# Shaping a nanobody against a sugar transporter subunit

A phenylalanine projects from a loop of the target, a clostridial PTS sugar transporter subunit IIA, and side chains from the nanobody's CDR1 and CDR3 gather around its ring. Nearby, CDR2 meets a mixture of hydrophobic and charged residues. All structures and outcomes here are computed, not measured.

Target sequence: MAGIQLHTDADLVEVSLEAETSEQVIRELGKRVLAKGYIDEEFIENLLAREKEFPTGLETVYPIAIPHVGGHCHKSFLAVAVLKKPVTFMAMEGTGKELDVRCVFLFGITDPQHQVEVLKKFIFAFREEENLKKIHEATEKNEILNILKTLLDDGLVVDNVVKEAKC

Starting nanobody: QVQLVESGGALVQPGGSLRLSCAASGFTVRYESMRWYRQAPGKEREWVAGMVLDGLRLSYEDSVKGRFTISRDDARNTVYLQMNSLKPEDTAVYYCNVWYNGAYWGQGTQVTVSS

Co-folded model of the target and the binder:
Amino acid sequence: MAGIQLHTDADLVEVSLEAETSEQVIRELGKRVLAKGYIDEEFIENLLAREKEFPTGLETVYPIAIPHVGGHCHKSFLAVAVLKKPVTFMAMEGTGKELDVRCVFLFGITDPQHQVEVLKKFIFAFREEENLKKIHEATEKNEILNILKTLLDDGLVVDNVVKEAKC
Amino acid sequence: QVQLVESGGALVQPGGSLRLSCAASGFTVRYESMRWYRQAPGKEREWVAGMVLDGLRLSYEDSVKGRFTISRDDARNTVYLQMNSLKPEDTAVYYCNVWYNGAYWGQGTQVTVSS
């Protein structure tokens, strides 16, 4: 892998997030990332502004959303929510198509030039319906983390869990 | 500094063709979502075509499908809109648009389709 590593842990994963709007989802995940010290508060506002103008809904196998934005990111990260009920995100092509999203992958990268590479990895990982089905059916945060580690391999660092491999 | 400069707009007869260019500086077009919009007099700006995911996904508004093609030249950092079979309804100012730490628009290029 070209040295792109996203950091995540159980604090950045929700297995059943209740929200009514894409803004609420982004704010909830963003607050957790902010608490880790990985971003400034401006990052969250930039995510919201981008989602409104350049939405991140993706219709590959099942609709997902991949909110992301450059700047004000001090550590590359991945935060994930499986939504209790679908939340509307708009398609990234700009068509105005509404997508009923159940899985949201919010990420930031310290070097924005690598964003397309991360986006391609998500498309590849989730082209198979079964991968998203496993995430949708997960009841524990560690199930989601294990699935993501398998799919993203050396592109994902699971903090506090990877170091437990010796236990 | 992020800039977008559109060019190639002209007066053409119905059925004619034009190629619009959107020259970009301050970022790399390959890595970003690039879109074309248009605005006819007295109307709201409307989305026309989009290129996302390094060109793996191209999309078009229904009324231009089969007539318009979005493309890019990475060496020139430029996005194109090839417009064929032009109709009077295509008359508008055409804008390209990107998000790169904020929304950026070009100044637009006028396309006029008239007999």
């Amino acid at each position: 892998m070209a040295g792109i590593q996203l950091h995540t842990d159980a604090d950045l994963v929700e297995v059943s997030l209740e929200a009514e709007t894409s803004e609420q989802v982004i704010r909830e995940l963003g607050k957790r990332v902010l608490a880790k010290g990985y971003i400034d508060e401006e990052f969250i506002e930039n995510l919201l502004a981008r989602e409104k103008e350049f939405p991140t809904g993706l219709e590959t196998v099942y609709p997902i959303a991949i909110p992301h934005v450059g700047g004000h990111c001090h550590k590359s990260f991945l935060a994930v929510a499986v939504l209790k009920k679908p939340v509307t995100f708009m398609a990234m092509e700009g068509t105005g198509k509404e997508l009923d999203v159940r899985c949201v992958f919010l990420f930031g990268i310290t070097d924005p030039q690598h964003q397309v590479e991360v986006l391609k990895k998500f498309i590849f990982a989730f082209r198979e319906e079964e991968n998203l089905k496993k995430i949708h059916e997960a009841t524990e945060k560690n199930e989601i983390l294990n699935i993501l580690k398998t799919l993203l391999d050396d592109g994902l660092v699971v903090d506090n869990v990877v170091k437990e491999a010796k236990c | 500094q992020v800039q977008l400069v559109e060019s190639g707009g002209a007066l053409v007869q119905p059925g004619g063709s034009l190629r619009l260019s959107c020259a970009a500086s301050g970022f790399t077009v390959r890595y970003e979502s690039m879109r074309w919009y248009r605005q006819a007099p007295g109307k709201e700006r409307e989305w026309v075509a989009g290129m996302v995911l390094d060109g793996l996904r191209l999309s078009y508004e229904d009324s231009v499908k089969g007539r318009f093609t979005i493309s890019r030249d990475d060496a020139r950092n430029t996005v194109y809109l090839q417009m064929n079979s032009l109709k009077p309804e295509d008359t508008a100012v055409y804008y390209c648009n990107v998000w790169y730490n904020g929304a950026y628009w070009g100044q637009g290029t006028q396309v006029t389709v008239s007999s």

Residues are numbered sequentially along each chain, not by an antibody scheme. Each step mutates the baseline, the best nanobody so far.

## CDR3 and the surface around target Phe54

Step 1, Trp99Pro, replaces a CDR3 ring that lies against the target's Ala49, Arg50, Glu53 and Phe54. The variant is a far poorer predicted binder. No reliable complex emerges, probably because proline cannot cover the same broad surface and also constrains the loop.

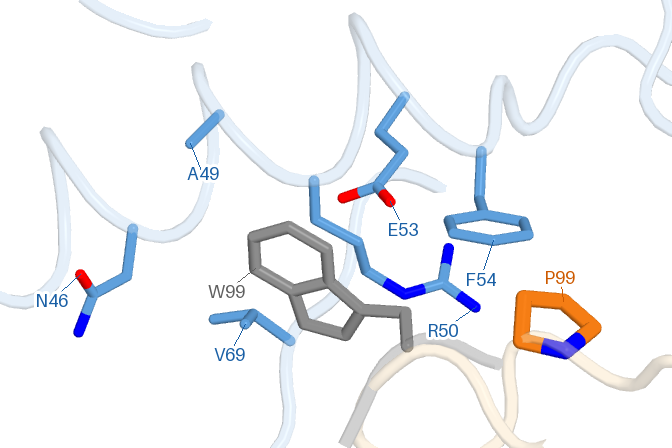
Trp99Pro near target Ala49, Arg50, Glu53 and Phe54, with the old side chain gray, the new one orange and target residues blue. The close-ups each come from a single predicted structure, whose polar contacts are dashed; the text counts only contacts that most of the models share.

## CDR2 and its neighbors

Step 2 is Leu53Lys, at a CDR2 leucine nestled among target Met92, Leu119 and Ile123. A far poorer predicted binder results, with no dependable placement on the target. Burying a charge among these nonpolar side chains is likely to be costly.

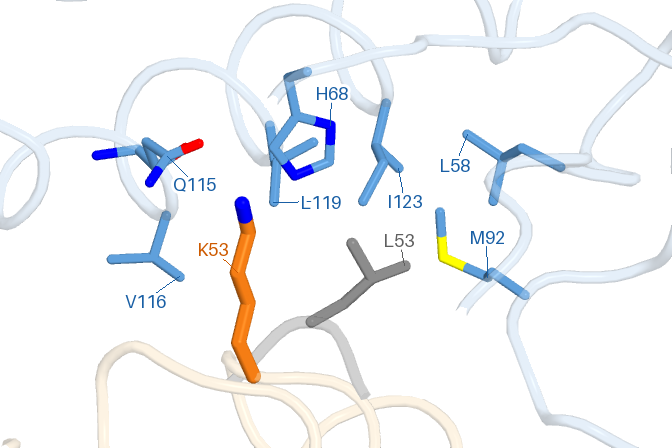
Leu53Lys, laid onto the earlier pose, beside target Met92, Leu119 and Ile123.

Step 3, Leu53Phe, offers the same hydrophobic patch an aromatic ring. This makes a poorer predicted binder, again without a trustworthy pose. Hydrophobicity alone seems insufficient, and leucine's shape may matter too.

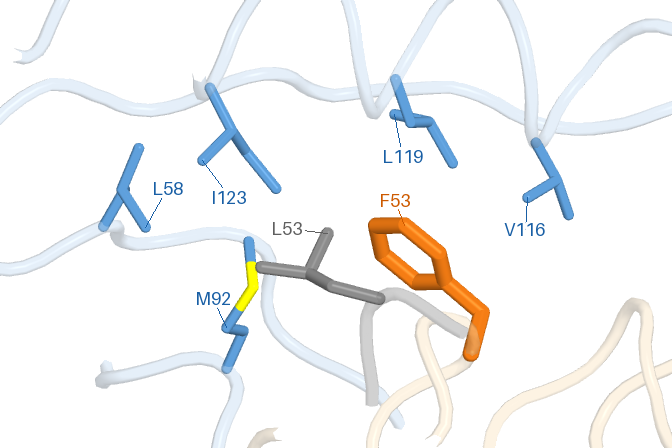
Leu53Phe with target Met92, Leu119 and Ile123.

In step 4, Gly50Arg alters a CDR2 glycine that only grazes target Glu93. The nanobody becomes a far poorer predicted binder, and its position is uncertain. Although arginine could pair with glutamate, there may be no room for it here.

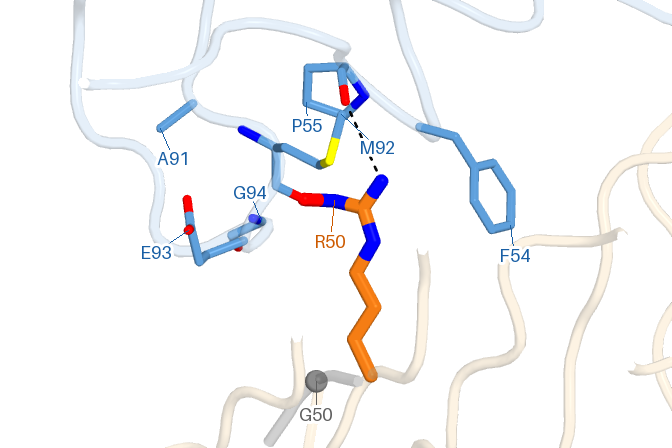
Gly50Arg near target Phe54, Met92 and Glu93.

Step 5 combines Ser33Pro/Asp54Pro. The CDR1 serine touches target Phe54, while the CDR2 aspartate forms a salt bridge with target Lys120. Together the mutations give a better predicted binder, which becomes the baseline. Pro33 keeps the phenylalanine contact, Pro54 gives up the salt bridge and merely brushes target Val116, and binder Leu56 now meets target Leu119. The prolines may steady the loops in a useful shape, but neither can be credited alone.

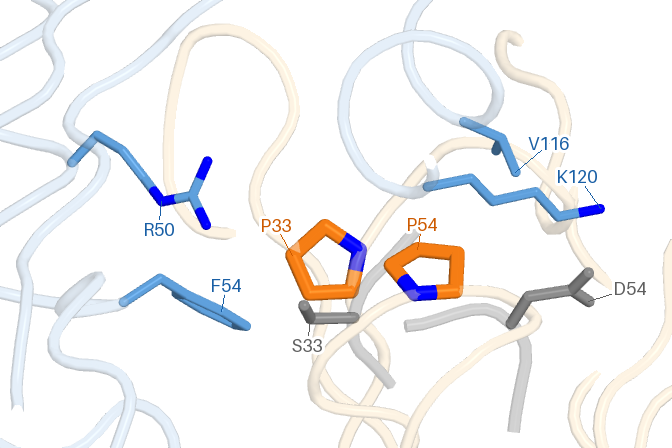
Ser33Pro/Asp54Pro with target Arg50, Phe54, Val116 and Lys120.

Step 6, Arg57Ile, removes a CDR2 arginine that rests against target Leu58 and forms a salt bridge with target Glu93. The result is a far poorer predicted binder that lacks a credible pose. In this baseline, the charge pair may help hold the loop in place.

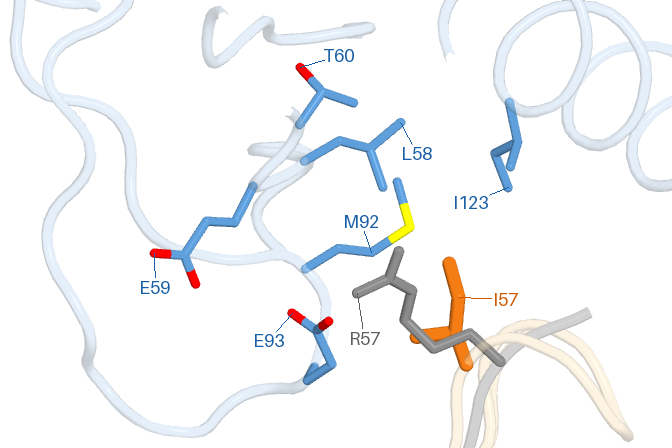
Arg57Ile near target Leu58, Met92, Glu93 and Ile123.

In step 7, Leu56Phe enlarges the CDR2 residue lying along target Leu119 and Lys120. This variant is a far poorer predicted binder, and no convincing complex is found. The rigid ring may fit against the helix less well than leucine does.

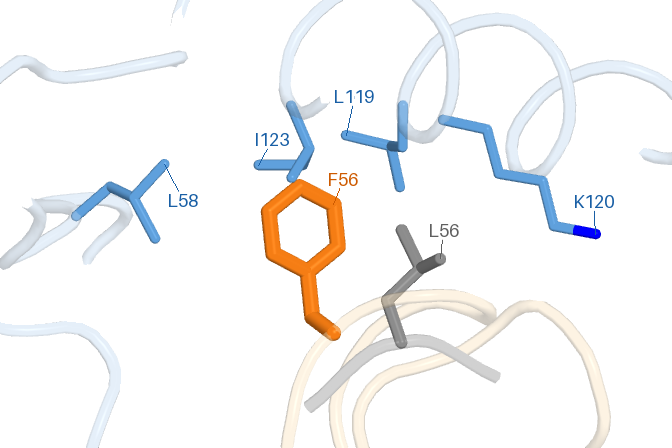
Leu56Phe, laid onto the earlier pose, beside target Leu119, Lys120 and Ile123.

Step 8, Arg57His, returns to the arginine that touches target Leu58 and Glu93. Histidine yields a poorer predicted binder. It hydrogen-bonds to Glu93, but the salt bridge and the Leu58 contact disappear. A shorter, mostly neutral side chain apparently does only part of arginine's job in this setting.

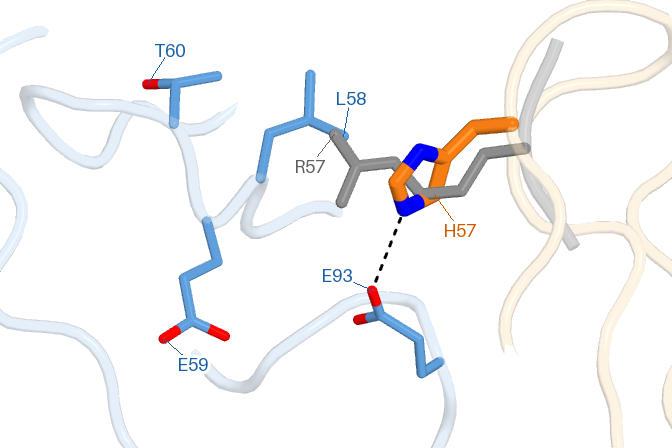
Arg57His with target Leu58 and Glu93.

## The rim and the hydrophobic patch

Step 9 pairs Tyr31Phe/Asn101Gln. The CDR1 tyrosine contacts target Gln113 and makes a backbone hydrogen bond with target Gln115, while the CDR3 asparagine skims target Asn46 and Gly70. As a predicted binder the variant is about equal to the baseline, which stays. Phe31 retains Gln113 without the hydrogen bond, and Gln101 finds no consistent partner. These rim contacts seem to contribute little, unless the two effects cancel.

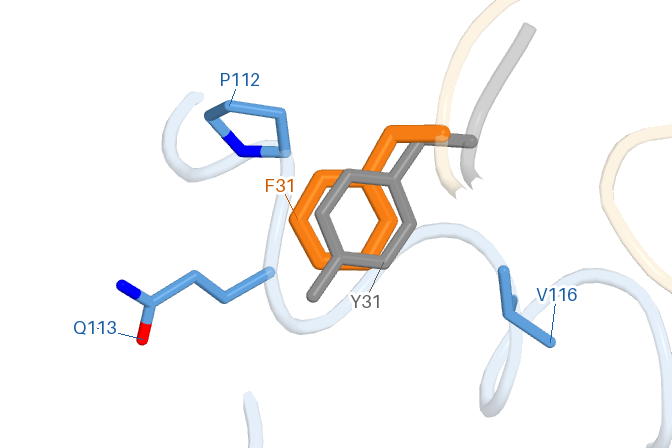
Tyr31Phe beside target Pro112, Gln113 and Val116.

Step 10, Leu53Phe/Asn101Ser, changes that same lightly engaged asparagine along with the leucine contacting target Met92, Leu119 and Ile123. The pair makes a poorer predicted binder. Phe53 keeps those neighbors and adds target Leu58, while Ser101 has no lasting contact. Elsewhere, binder Glu32 forms a salt bridge with target Arg50, and binder Arg35 reaches target Gly94. These gains do not explain the decline, although it agrees with the earlier result for Leu53Phe alone.

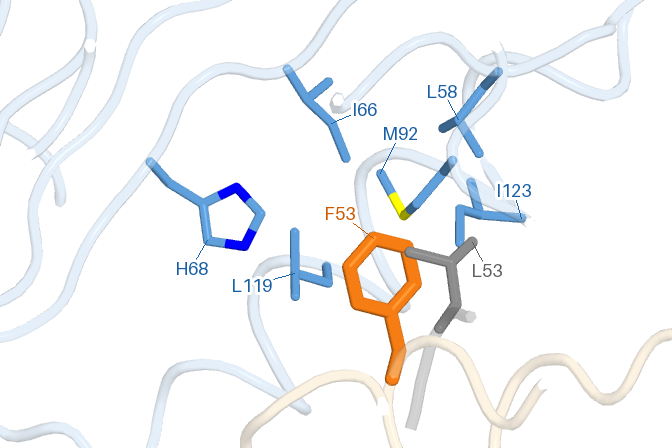
Leu53Phe among target Leu58, Met92, Leu119 and Ile123.

## Around target Met92

Step 11, Val52Asp, puts a charge in place of a CDR2 valine that touches target Met92. The variant is a far better predicted binder and takes over as the baseline. Asp52 still touches Met92 and lies close to the like charge of target Glu93, so its modelled contacts do not account for the gain.

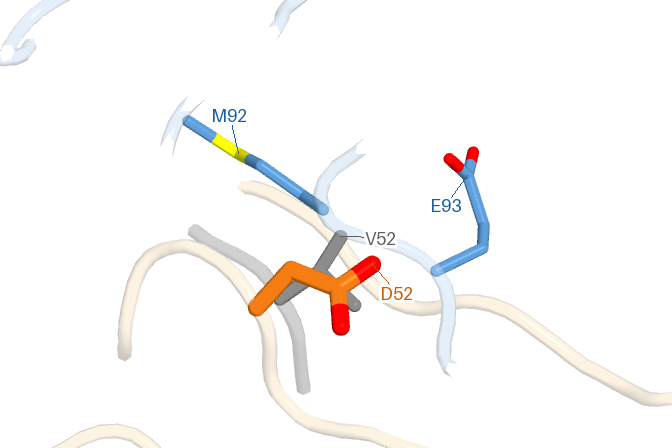
Val52Asp beside target Met92 and Glu93.

Step 12 applies Arg57Ile to this baseline, again removing the arginine's contact with target Leu58 and its salt bridge with Glu93. This time a better predicted binder emerges, and it is carried forward. Ile57 settles against target Met92 and Ile123. Binder Asp52, no longer near Glu93, forms a salt bridge with target Arg50 and a hydrogen bond with target His68. Binder Pro33 also meets Arg50, while binder Leu53 leaves Met92 and binder Ser59 leaves Glu93.

Only Val52Asp separates this variant from that of step 6, so the value of isoleucine depends on position 52. Plausibly, aspartate supplies an alternative polar anchor, freeing position 57 for hydrophobic contact.

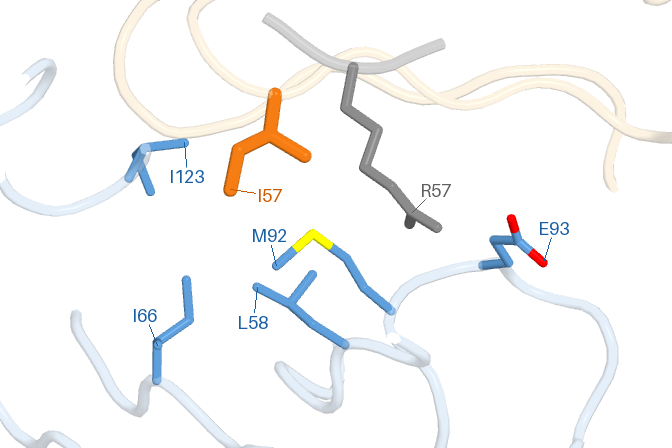
Arg57Ile with target Leu58, Met92, Glu93 and Ile123.

In step 13, Arg35Asn shortens a CDR1 side chain that lies against target Phe54 and hydrogen-bonds to the backbone of target Glu53 and Met92. What remains is a far poorer predicted binder. Asn35 preserves the Phe54 contact but neither hydrogen bond, probably because it is too short to bridge these parts of the target.

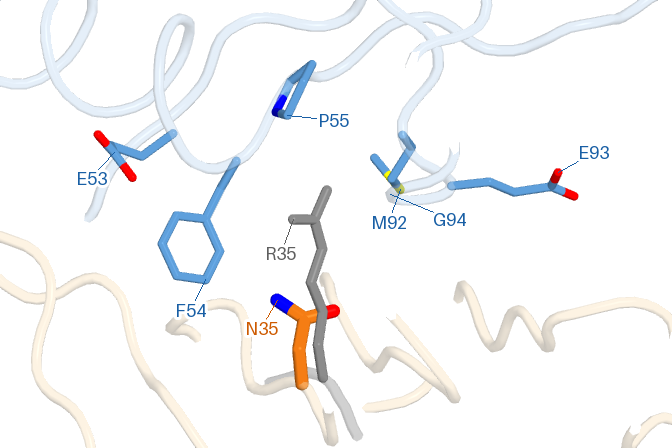
Arg35Asn near target Glu53, Phe54 and Met92.

Step 14, Asp52Pro, replaces the aspartate that engages target Arg50, His68 and Met92. With proline, the nanobody is a poorer predicted binder. Pro52 retains only Met92, and binder Pro33 loses Arg50. Binder Leu53 trades target His68 and Phe107 for Ile66 and Met92, while binder Tyr31 gains target Gln113. The loss of the polar interactions is a likely cause, supporting the idea of Asp52 as an anchor.

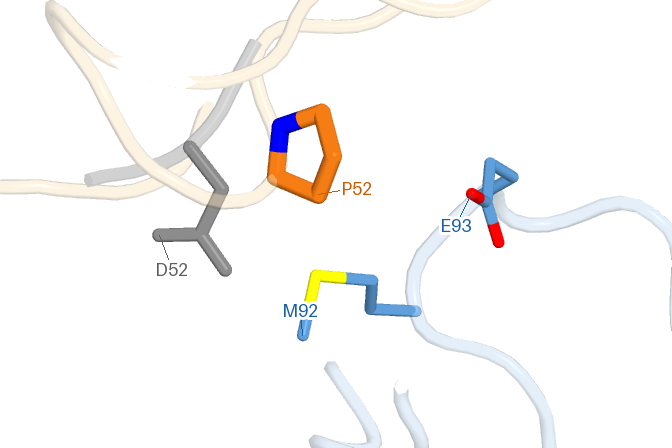
Asp52Pro near target Met92 and Glu93, with the old binder laid onto the new pose.

## The helix bearing target Leu119

Step 15 revisits Leu56Phe, where the leucine still lies along target Leu119 and Lys120. The mutation produces a poorer predicted binder. Phe56 touches target Val116, Lys120 and Ile123 but loses Leu119. Binder Leu53, Ile57 and Ser59 pick up target Ile66, Leu58 and Glu93 respectively, yet Asp52 loses its hydrogen bond to target His68. The larger ring seems to shift CDR2 out of its preferred fit.

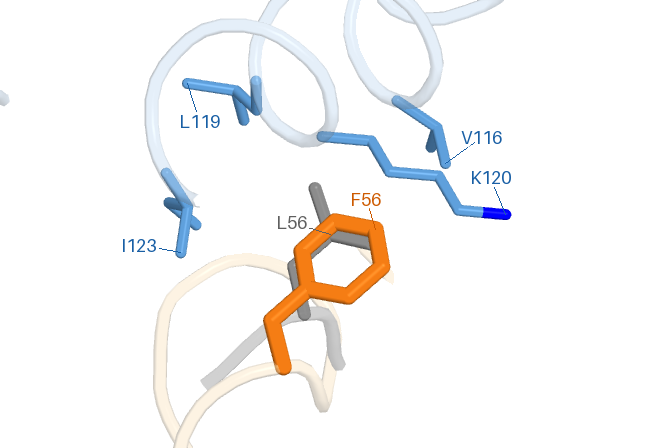
Leu56Phe against target Val116, Leu119, Lys120 and Ile123.

## The whole interface

The best design comes from step 12 and carries Ser33Pro/Val52Asp/Asp54Pro/Arg57Ile. It is a far better predicted binder than the starting nanobody, and its interface is modelled with confidence.

Final nanobody: QVQLVESGGALVQPGGSLRLSCAASGFTVRYEPMRWYRQAPGKEREWVAGMDLPGLILSYEDSVKGRFTISRDDARNTVYLQMNSLKPEDTAVYYCNVWYNGAYWGQGTQVTVSS

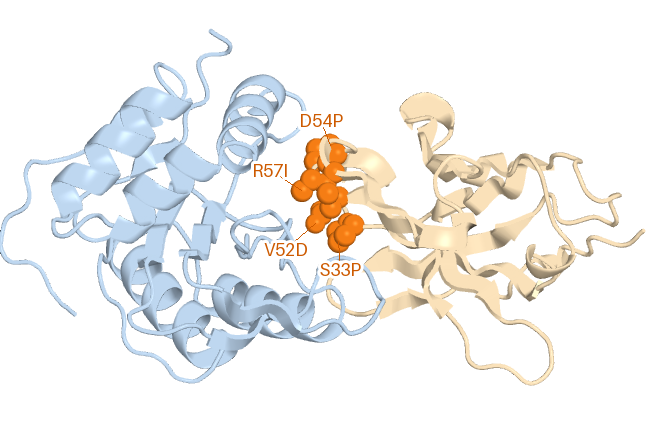
The final complex, with the target pale blue, the binder pale orange and side chains that differ from the start as orange spheres.

Around target Phe54, the predictions favor a broad aromatic side chain at binder position 99 and an arginine at 35, long enough to reach the target's backbone. Binder Pro33 and Asn97 also touch this ring, and framework Trp47 covers target Glu93 to Thr95, though positions 47 and 97 are untested. The prolines at 33 and 54 are supported only as a pair.

In CDR2, the predictions favor aspartate at 52, facing target Arg50 and His68, together with aliphatic side chains. Leu53 meets target His68, Phe107 and Ile123, Leu56 meets target Leu119 and Lys120, and Ile57 meets target Met92 and Ile123. Without Asp52, arginine is preferred at 57. Rim positions 31 and 101 appear more tolerant.

The predictions argue against phenylalanine at binder positions 53 and 56, lysine at 53, arginine in place of Gly50, proline at 52 or 99, and shortening Arg35 to asparagine.